# Mutations in a minibinder against adenosylcobinamide kinase

The target is adenosylcobinamide kinase from Bacillaceae.

Target sequence: MDMQLVVGGAYSGKRKIVKQSCENLILHSAYNGDEFSKWQTSLKQNSTFVMEGWEKWVEEQLISGKSIDEVKSFFIEEIDKLCEAEKSLQFPFYFIMLEMGRGIVPMLEKNRNIRDVCGWILQYAANKAEEVYYCWHGLARKIK

Starting minibinder: MSLRELLAEFERKMTQKFAAEAELQQNDTPAIRQRIQRLDRELDDLDRRIFAAKAALGIPNDDP

The predicted pose of the binder on its target:
Amino acid sequence: MDMQLVVGGAYSGKRKIVKQSCENLILHSAYNGDEFSKWQTSLKQNSTFVMEGWEKWVEEQLISGKSIDEVKSFFIEEIDKLCEAEKSLQFPFYFIMLEMGRGIVPMLEKNRNIRDVCGWILQYAANKAEEVYYCWHGLARKIK
Amino acid sequence: MSLRELLAEFERKMTQKFAAEAELQQNDTPAIRQRIQRLDRELDDLDRRIFAAKAALGIPNDDP
Repeated sequence: MDMQLVVGGAYSGKRKIVKQSCENLILHSAYNGDEFSKWQTSLKQNSTFVMEGWEKWVEEQLISGKSIDEVKSFFIEEIDKLCEAEKSLQFPFYFIMLEMGRGIVPMLEKNRNIRDVCGWILQYAANKAEEVYYCWHGLARKIK
Repeated sequence: MSLRELLAEFERKMTQKFAAEAELQQNDTPAIRQRIQRLDRELDDLDRRIFAAKAALGIPNDDP
């Protein structure tokens, strides 16, 4: 069983799309203050495990002073662990990832490092995923 | 353009971008990279116009 990836800009309806596709959803969300490293404590039998807010967790790592390469390596290793856990546990994992620079908030100067790392992590997750869905404005399309 | 037309145009441009990204993996050239950059700018513009059209019609945005 391989991970499912749902991607799109801010306010594109990503969480709604996942909810339509599964029952008994357990959400591990940076937006709710969940710590990335605690994802194993959210796992529950007979549920779909969903992780969202990856851009917030990336930001936290960069602010802590880690280099871009360290942050990339950390999330690559963690994605590999998550995919192995999914295979071992045999229930669905969904990653919901923000496409940085899409949505109603314009990409200010800012945080080019967050955008670059998030883009790299998104590409890695898309290569690992069985299917990839792109969401925009409440619509969804399978792109892988 | 109406909201419906903007949404359809967004999907069309997004489809072109995914095809260009597949081409990039086969043959990485500056021309393909420039095409993807142009499509990204067009998609950003369509996003802004769609949000504006939804606001003008009183249609709420979707969840993050």

All structures and outcomes described here come from computation, and none is a measurement of binding.

## Candidate 1: D44Q

D44, in the binder's second helix, forms a salt bridge with target R102. Replacing it with glutamine is disfavored by the calculation. Q44 gives up the bridge and hydrogen-bonds to the backbone of target G101, and its longer side chain may fit less comfortably against this loop. The starting design is kept.

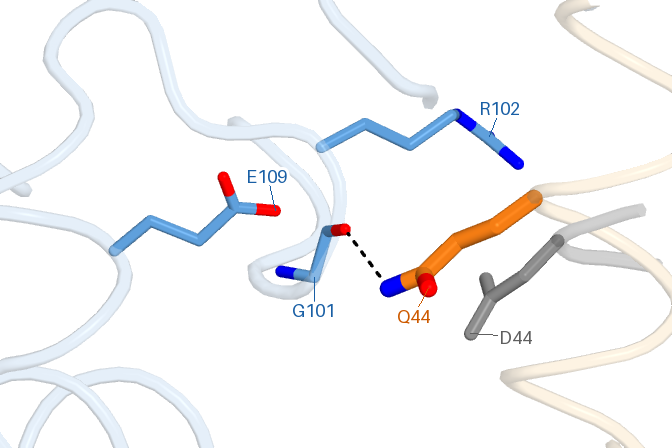
D44Q near target G101, R102 and E109, with the old side chain in gray, the new one in orange and target residues in blue. The close-ups each come from a single predicted structure, whose polar contacts are dashed; some don't hold up in repeat predictions, and the text doesn't count them.

## Candidate 2: D63G

D63, in the binder's C-terminal tail, only grazes target Y11, S12 and G13. With glycine here, the modelled interaction gets stronger. The tail now makes backbone-to-backbone hydrogen bonds, from G63 to target S12 and G13 and from P64 to target K14 and R15. Glycine's flexibility probably permits this pairing, which appears to outweigh losses such as the salt bridge from binder D62 to target K16. D63G is carried forward.

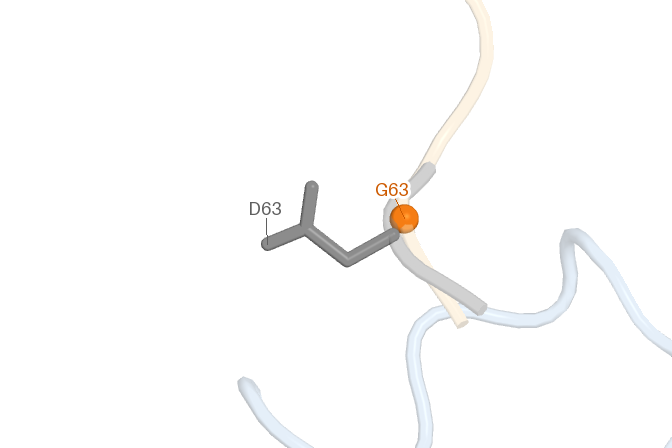
The D63G site, with no target residue close enough to be drawn.

## Candidate 3: D44T

In the best design so far, D44 lies against target R102, pairs with its charge and hydrogen-bonds to the backbone of target G103. Threonine is predicted to destabilize the complex severely. T44 retains only a hydrogen bond to R102, and binder F51 loses contact with target Y11. A side chain that branches close to the helix may be the wrong shape here. D44 stays.

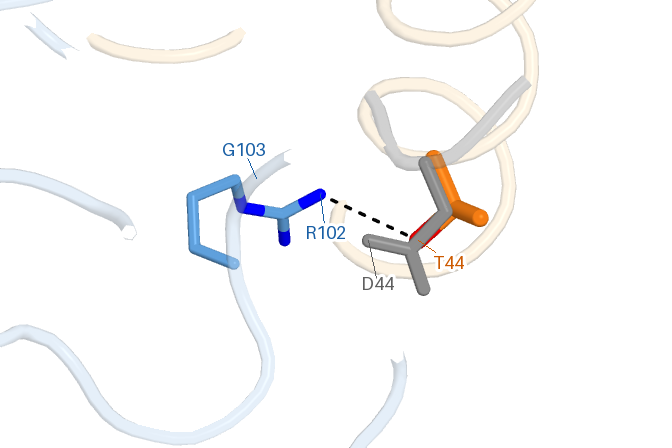
D44T beside target R102 and G103.

## Candidate 4: L43M

L43, in the second helix, rests against target R102 and hydrogen-bonds to it through the binder backbone. The predicted effect of methionine is positive. M43 keeps the packing but not the hydrogen bond, so the contacts do not explain the gain. Possibly a flexible, unbranched chain follows the arginine's surface better. L43M is retained.

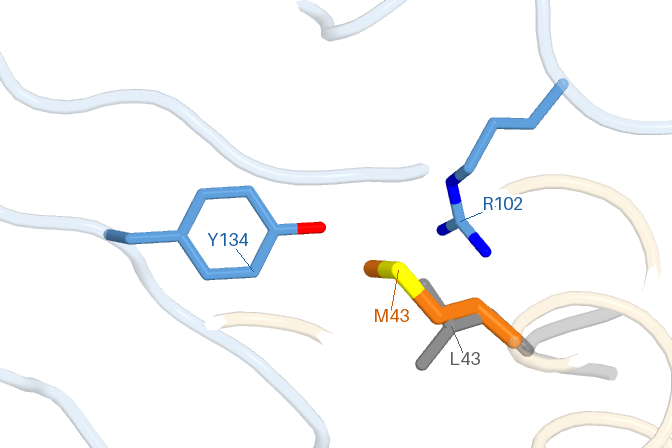
L43M with target R102 and Y134.

## Candidate 5: I50N

I50, further along the same helix, leans on target H137. Changing it to asparagine makes the modelled interaction weaker. N50 still touches the histidine and even adds a hydrogen bond, but this seems a poor exchange for nonpolar cover over the ring. Isoleucine is kept.

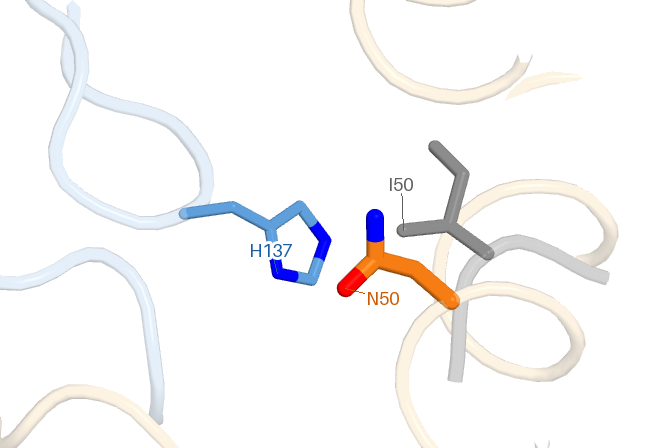
I50N next to target H137.

## Candidate 6: T15L and D40N

T15, in the first helix, hydrogen-bonds to target R141. D40, in the second, touches target R102 but also lies near the like charge of target E99. Together, leucine at 15 and asparagine at 40 are favored by the calculation.

L15 nestles against R141, N40 keeps the R102 contact without the repulsion, and binder K54 gains packing against target H137. Either nonpolar contact or charge relief could be responsible, and the pair does not separate them. Both mutations enter the best design so far.

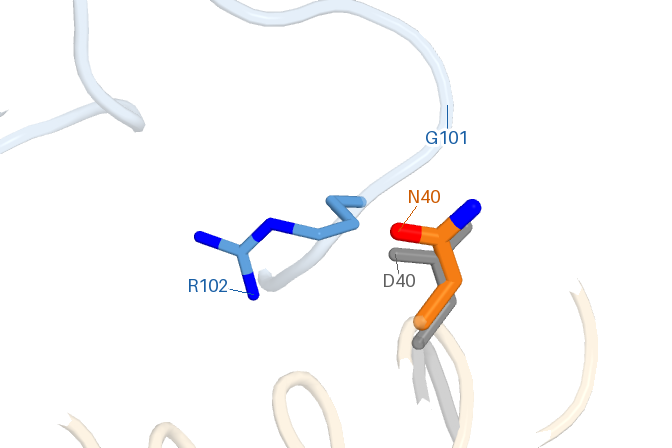
The D40N mutation with target G101 and R102.

## Candidate 7: P64R

P64 ends the binder and bonds through its backbone to target K14 and R15. Arginine leaves the prediction essentially unchanged. R64 preserves those bonds and reaches target Y31, while bringing positive charge close to R15. The backbone pairing probably matters more than the side chain, and P64 remains.

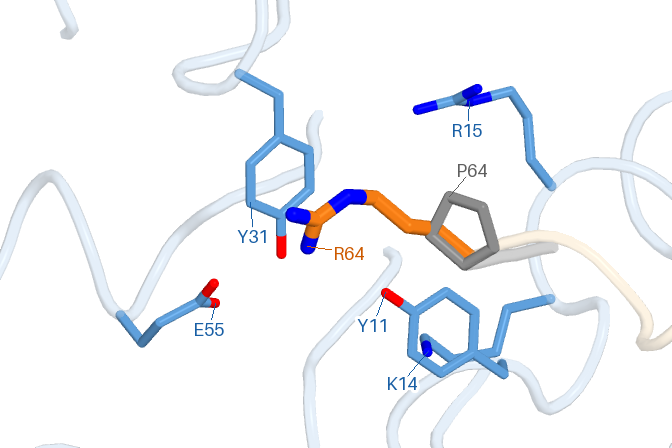
P64R among target Y11, K14, R15, Y31 and E55.

## Candidate 8: F10K and D47R

F10, in the first helix, sits against target R102, Y134 and W136. D47, in the second, makes a salt bridge with R102 and a hydrogen bond to target H137. The combination of lysine at 10 and arginine at 47 is strongly disfavored by the calculation.

No reliable binding arrangement emerges, so new contacts cannot be assigned. Removing an aromatic ring and adding positive charges around R102 are both plausible causes, and neither mutation is adopted.

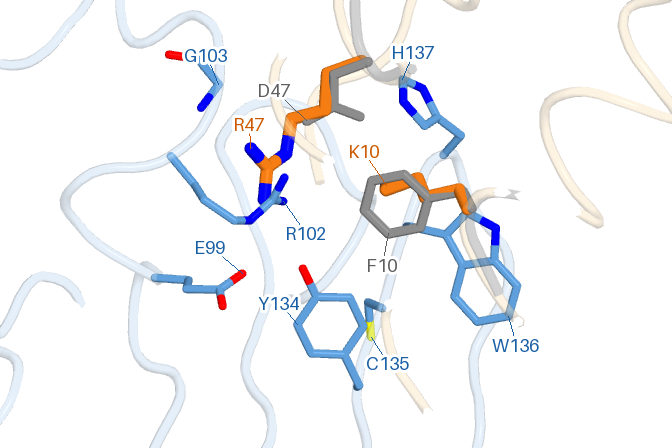
F10K and D47R laid onto the earlier design's pose, near target R102, Y134, W136 and H137.

## Candidate 9: K54R

K54, late in the second helix, both touches and hydrogen-bonds to target H137. Arginine has a negative predicted effect. Although the charge is the same, R54 hardly reaches the histidine, suggesting that its broad, flat tip cannot take the place of lysine's compact amine. K54 stays.

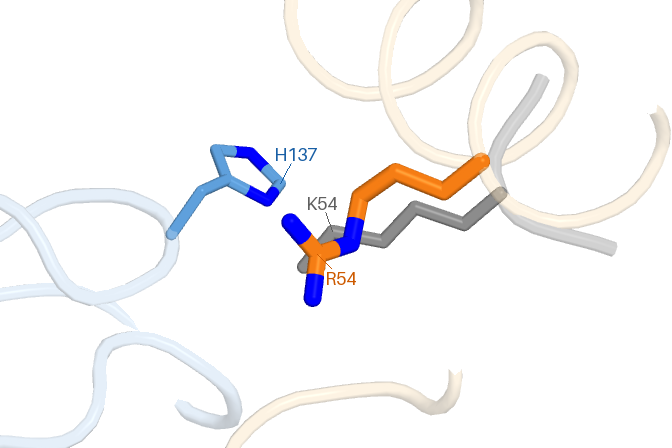
K54R near target H137.

## Candidate 10: E11Q

E11, in the binder's first helix, lies along target W136 and forms a salt bridge with target R141. Glutamine is predicted to destabilize the complex. Q11 keeps the tryptophan contact but loses the bridge. Because the two side chains are so similar in shape, the missing charge is the likely cause. Glutamate is retained.

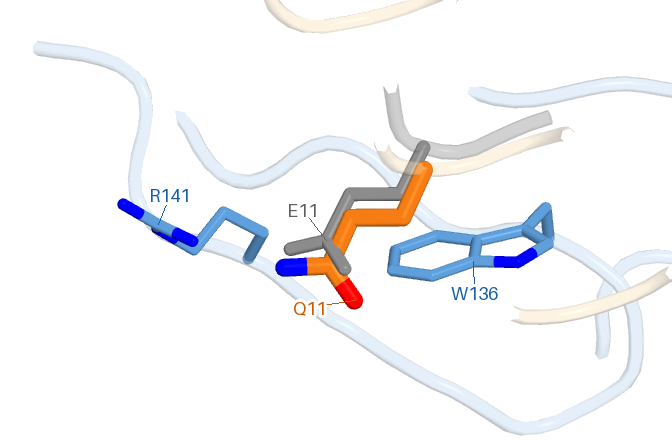
E11Q with target W136 and R141.

## Candidate 11: D44N

Binder D44 still contacts target R102, by packing and a salt bridge, and the backbone of target G103. The calculation is about neutral toward asparagine. N44 stays against R102 and hydrogen-bonds to its backbone. Since glutamine and threonine fare worse, aspartate's size and shape appear to matter more here than its charge. The best design so far keeps D44.

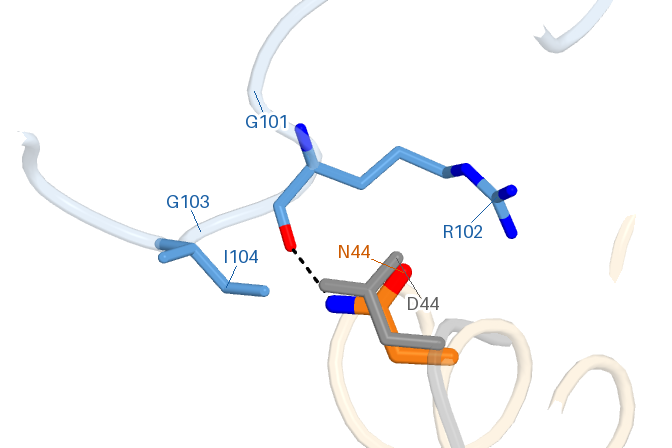
D44N beside target G101, R102, G103 and I104.

## Candidate 12: M43V

Binder M43 lies against target R102. When it becomes valine, the modelled interaction gets much weaker. V43 still touches the arginine, but binder M14 loses its contacts with target W136 and R141. A short, branched residue, which also suits helices less well, may alter how the whole binder sits. Methionine remains.

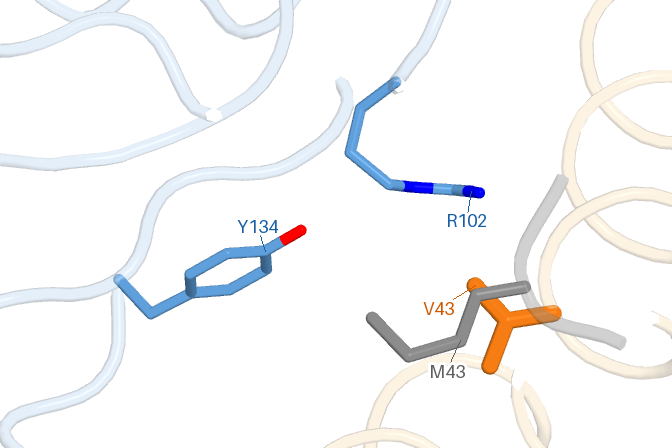
M43V with target R102 and Y134.

## Candidate 13: D44Q and D47W

Binder D44 and D47 both form salt bridges with target R102, and they hydrogen-bond to the target's G103 backbone and H137, respectively. The predicted effect of glutamine at 44 with tryptophan at 47 is sharply negative, and the model finds no trustworthy placement for the binder. Both acidic partners of R102 are gone, and the bulky ring may crowd the loop. D44Q is already unfavorable alone in the starting design, so tryptophan's share is uncertain. Both aspartates are kept.

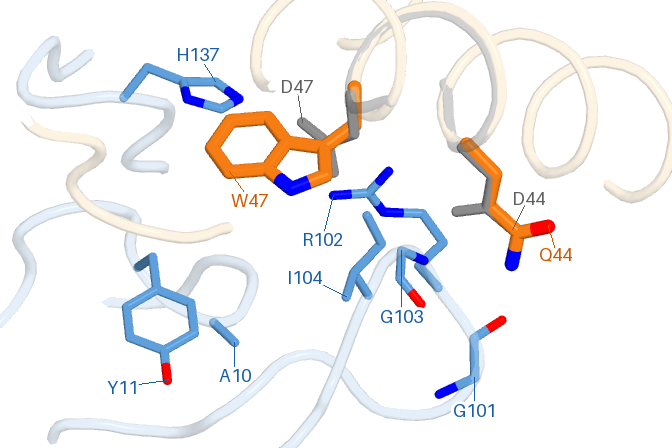
D44Q and D47W laid onto the earlier design's pose, near target Y11, R102, G103 and H137.

## Candidate 14: I50L

Binder I50 covers part of target H137. Leucine makes no appreciable difference to the modelled interaction. L50 maintains the contact, and the contrast with asparagine suggests that nonpolar character counts for more than exact branching. I50 is left in place.

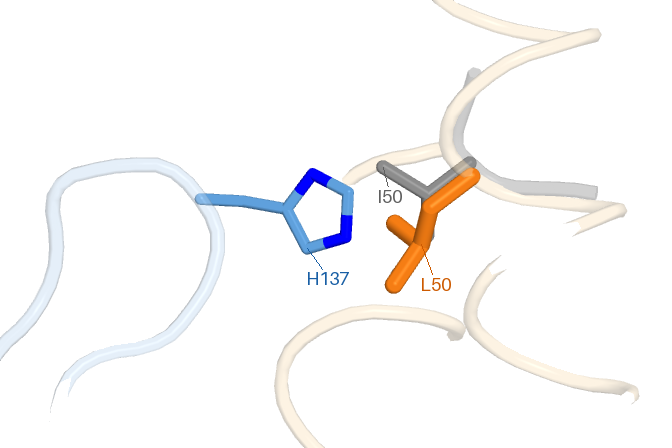
I50L next to target H137.

## Candidate 15: E11H

Binder E11 touches target W136 and pairs with the charge of target R141. Histidine is heavily disfavored by the calculation. H11 contacts both residues but forms no salt bridge, and binder L15 loses its contact with R141. As with glutamine, the lost charge probably hurts, and the ring may also disturb neighboring packing. E11 stays.

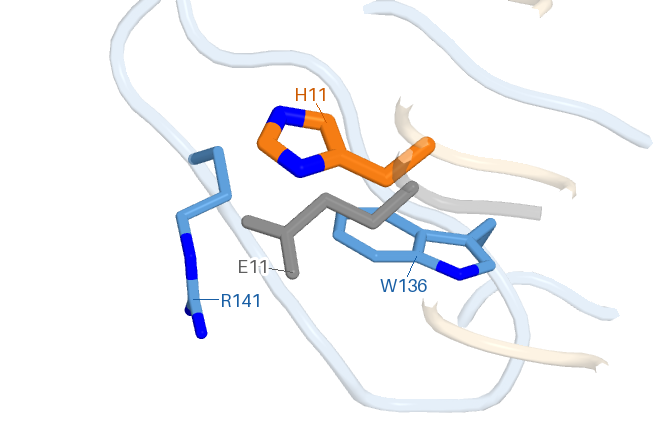
E11H with target W136 and R141.

## Candidate 16: P64K

The terminal binder residue, P64, pairs its backbone with target K14 and R15. With lysine, the predicted stability of the complex is about the same. Like arginine, K64 preserves the pairing and touches target Y31, again pointing to the main chain as the important part. Proline is kept.

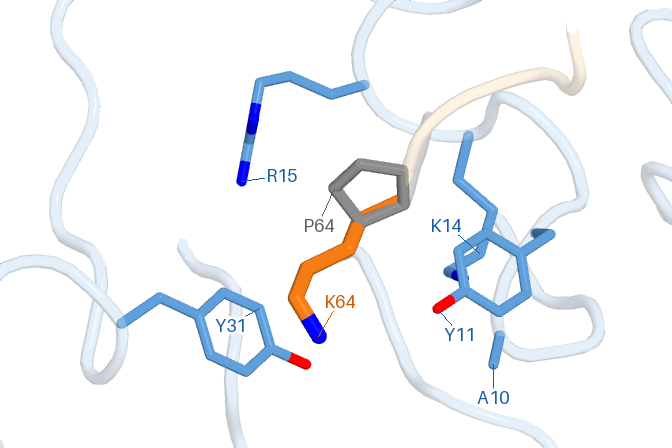
P64K among target A10, Y11, K14, R15 and Y31.

## Candidate 17: N40D and M43L

Binder N40 and M43 both rest against target R102, and these mutations restore the starting residues. The pair is predicted to destabilize the complex greatly. D40 and L43 still touch R102, but D40 again lies near the negative charge of target E99, and binder K54 loses its packing with target H137. The result agrees with the earlier preference for methionine, though it cannot show how much each reversal costs. N40 and M43 remain.

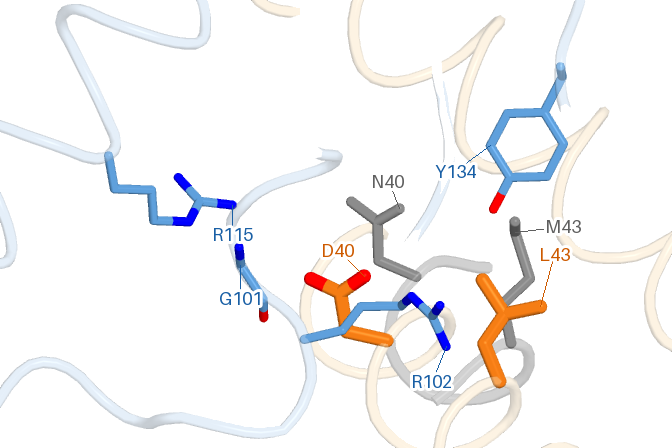
N40D and M43L with target G101, R102, R115 and Y134.

## Candidate 18: M14G

M14, in the binder's first helix, contacts target Y134, W136 and R141. Reducing it to glycine is predicted to stabilize the complex.

G14 scarcely touches Y134, binder F10 and F18 also lose that tyrosine, and D44 loses its salt bridge with target R102. In exchange, binder K17 gains packing against target E99 and a hydrogen bond to the backbone of target M100, while F18 reaches target L122. Removing the side chain may let the helix settle into a better position. M14G is carried forward.

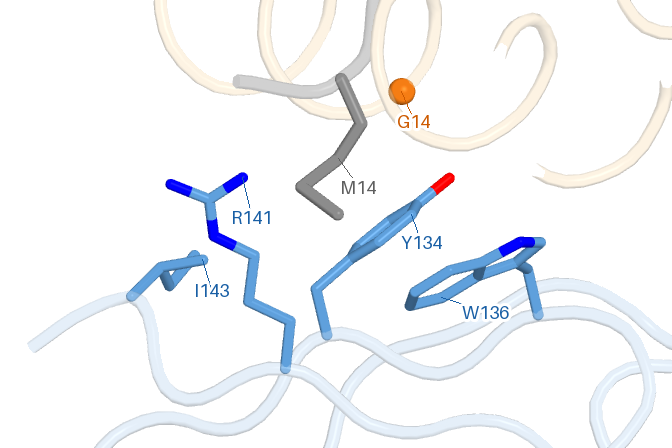
M14G with target Y134, W136, R141 and I143.

## The resulting design

The best design overall combines M14G, T15L, D40N, L43M and D63G, and the calculation strongly favors it over the start.

Final sequence: MSLRELLAEFERKGLQKFAAEAELQQNDTPAIRQRIQRLNREMDDLDRRIFAAKAALGIPNDGP

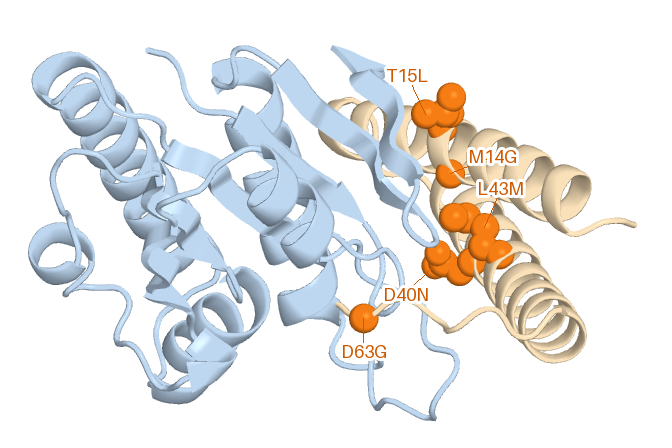
The final complex, with the target in pale blue, the binder in pale orange and side chains that differ from the start as orange spheres.

## What this target wants from a binder

The predictions favor surrounding target R102 with complementary side chains: a long, flexible methionine at binder position 43 and a short aspartate or asparagine at 44. The preferred design also has neutral N40, aromatic F10 and acidic D47 around this arginine, although these are varied only in pairs. Valine at 43 and threonine or glutamine at 44 are disfavored, as are the combinations that put arginine or tryptophan at 47.

Against target W136 and R141, the calculation prefers a negative charge at binder position 11 to glutamine or histidine, with L15 alongside and glycine rather than methionine at 14. At target H137, it favors isoleucine or leucine over asparagine at 50, and lysine over arginine at 54. Binder L7, K17, F18 and F51 add further modelled contacts, but their preferences are untested.

In the tail, the predictions favor glycine at 63, which appears to let the backbone pair with the target from S12 to R15. Position 64 accepts proline, arginine or lysine about equally.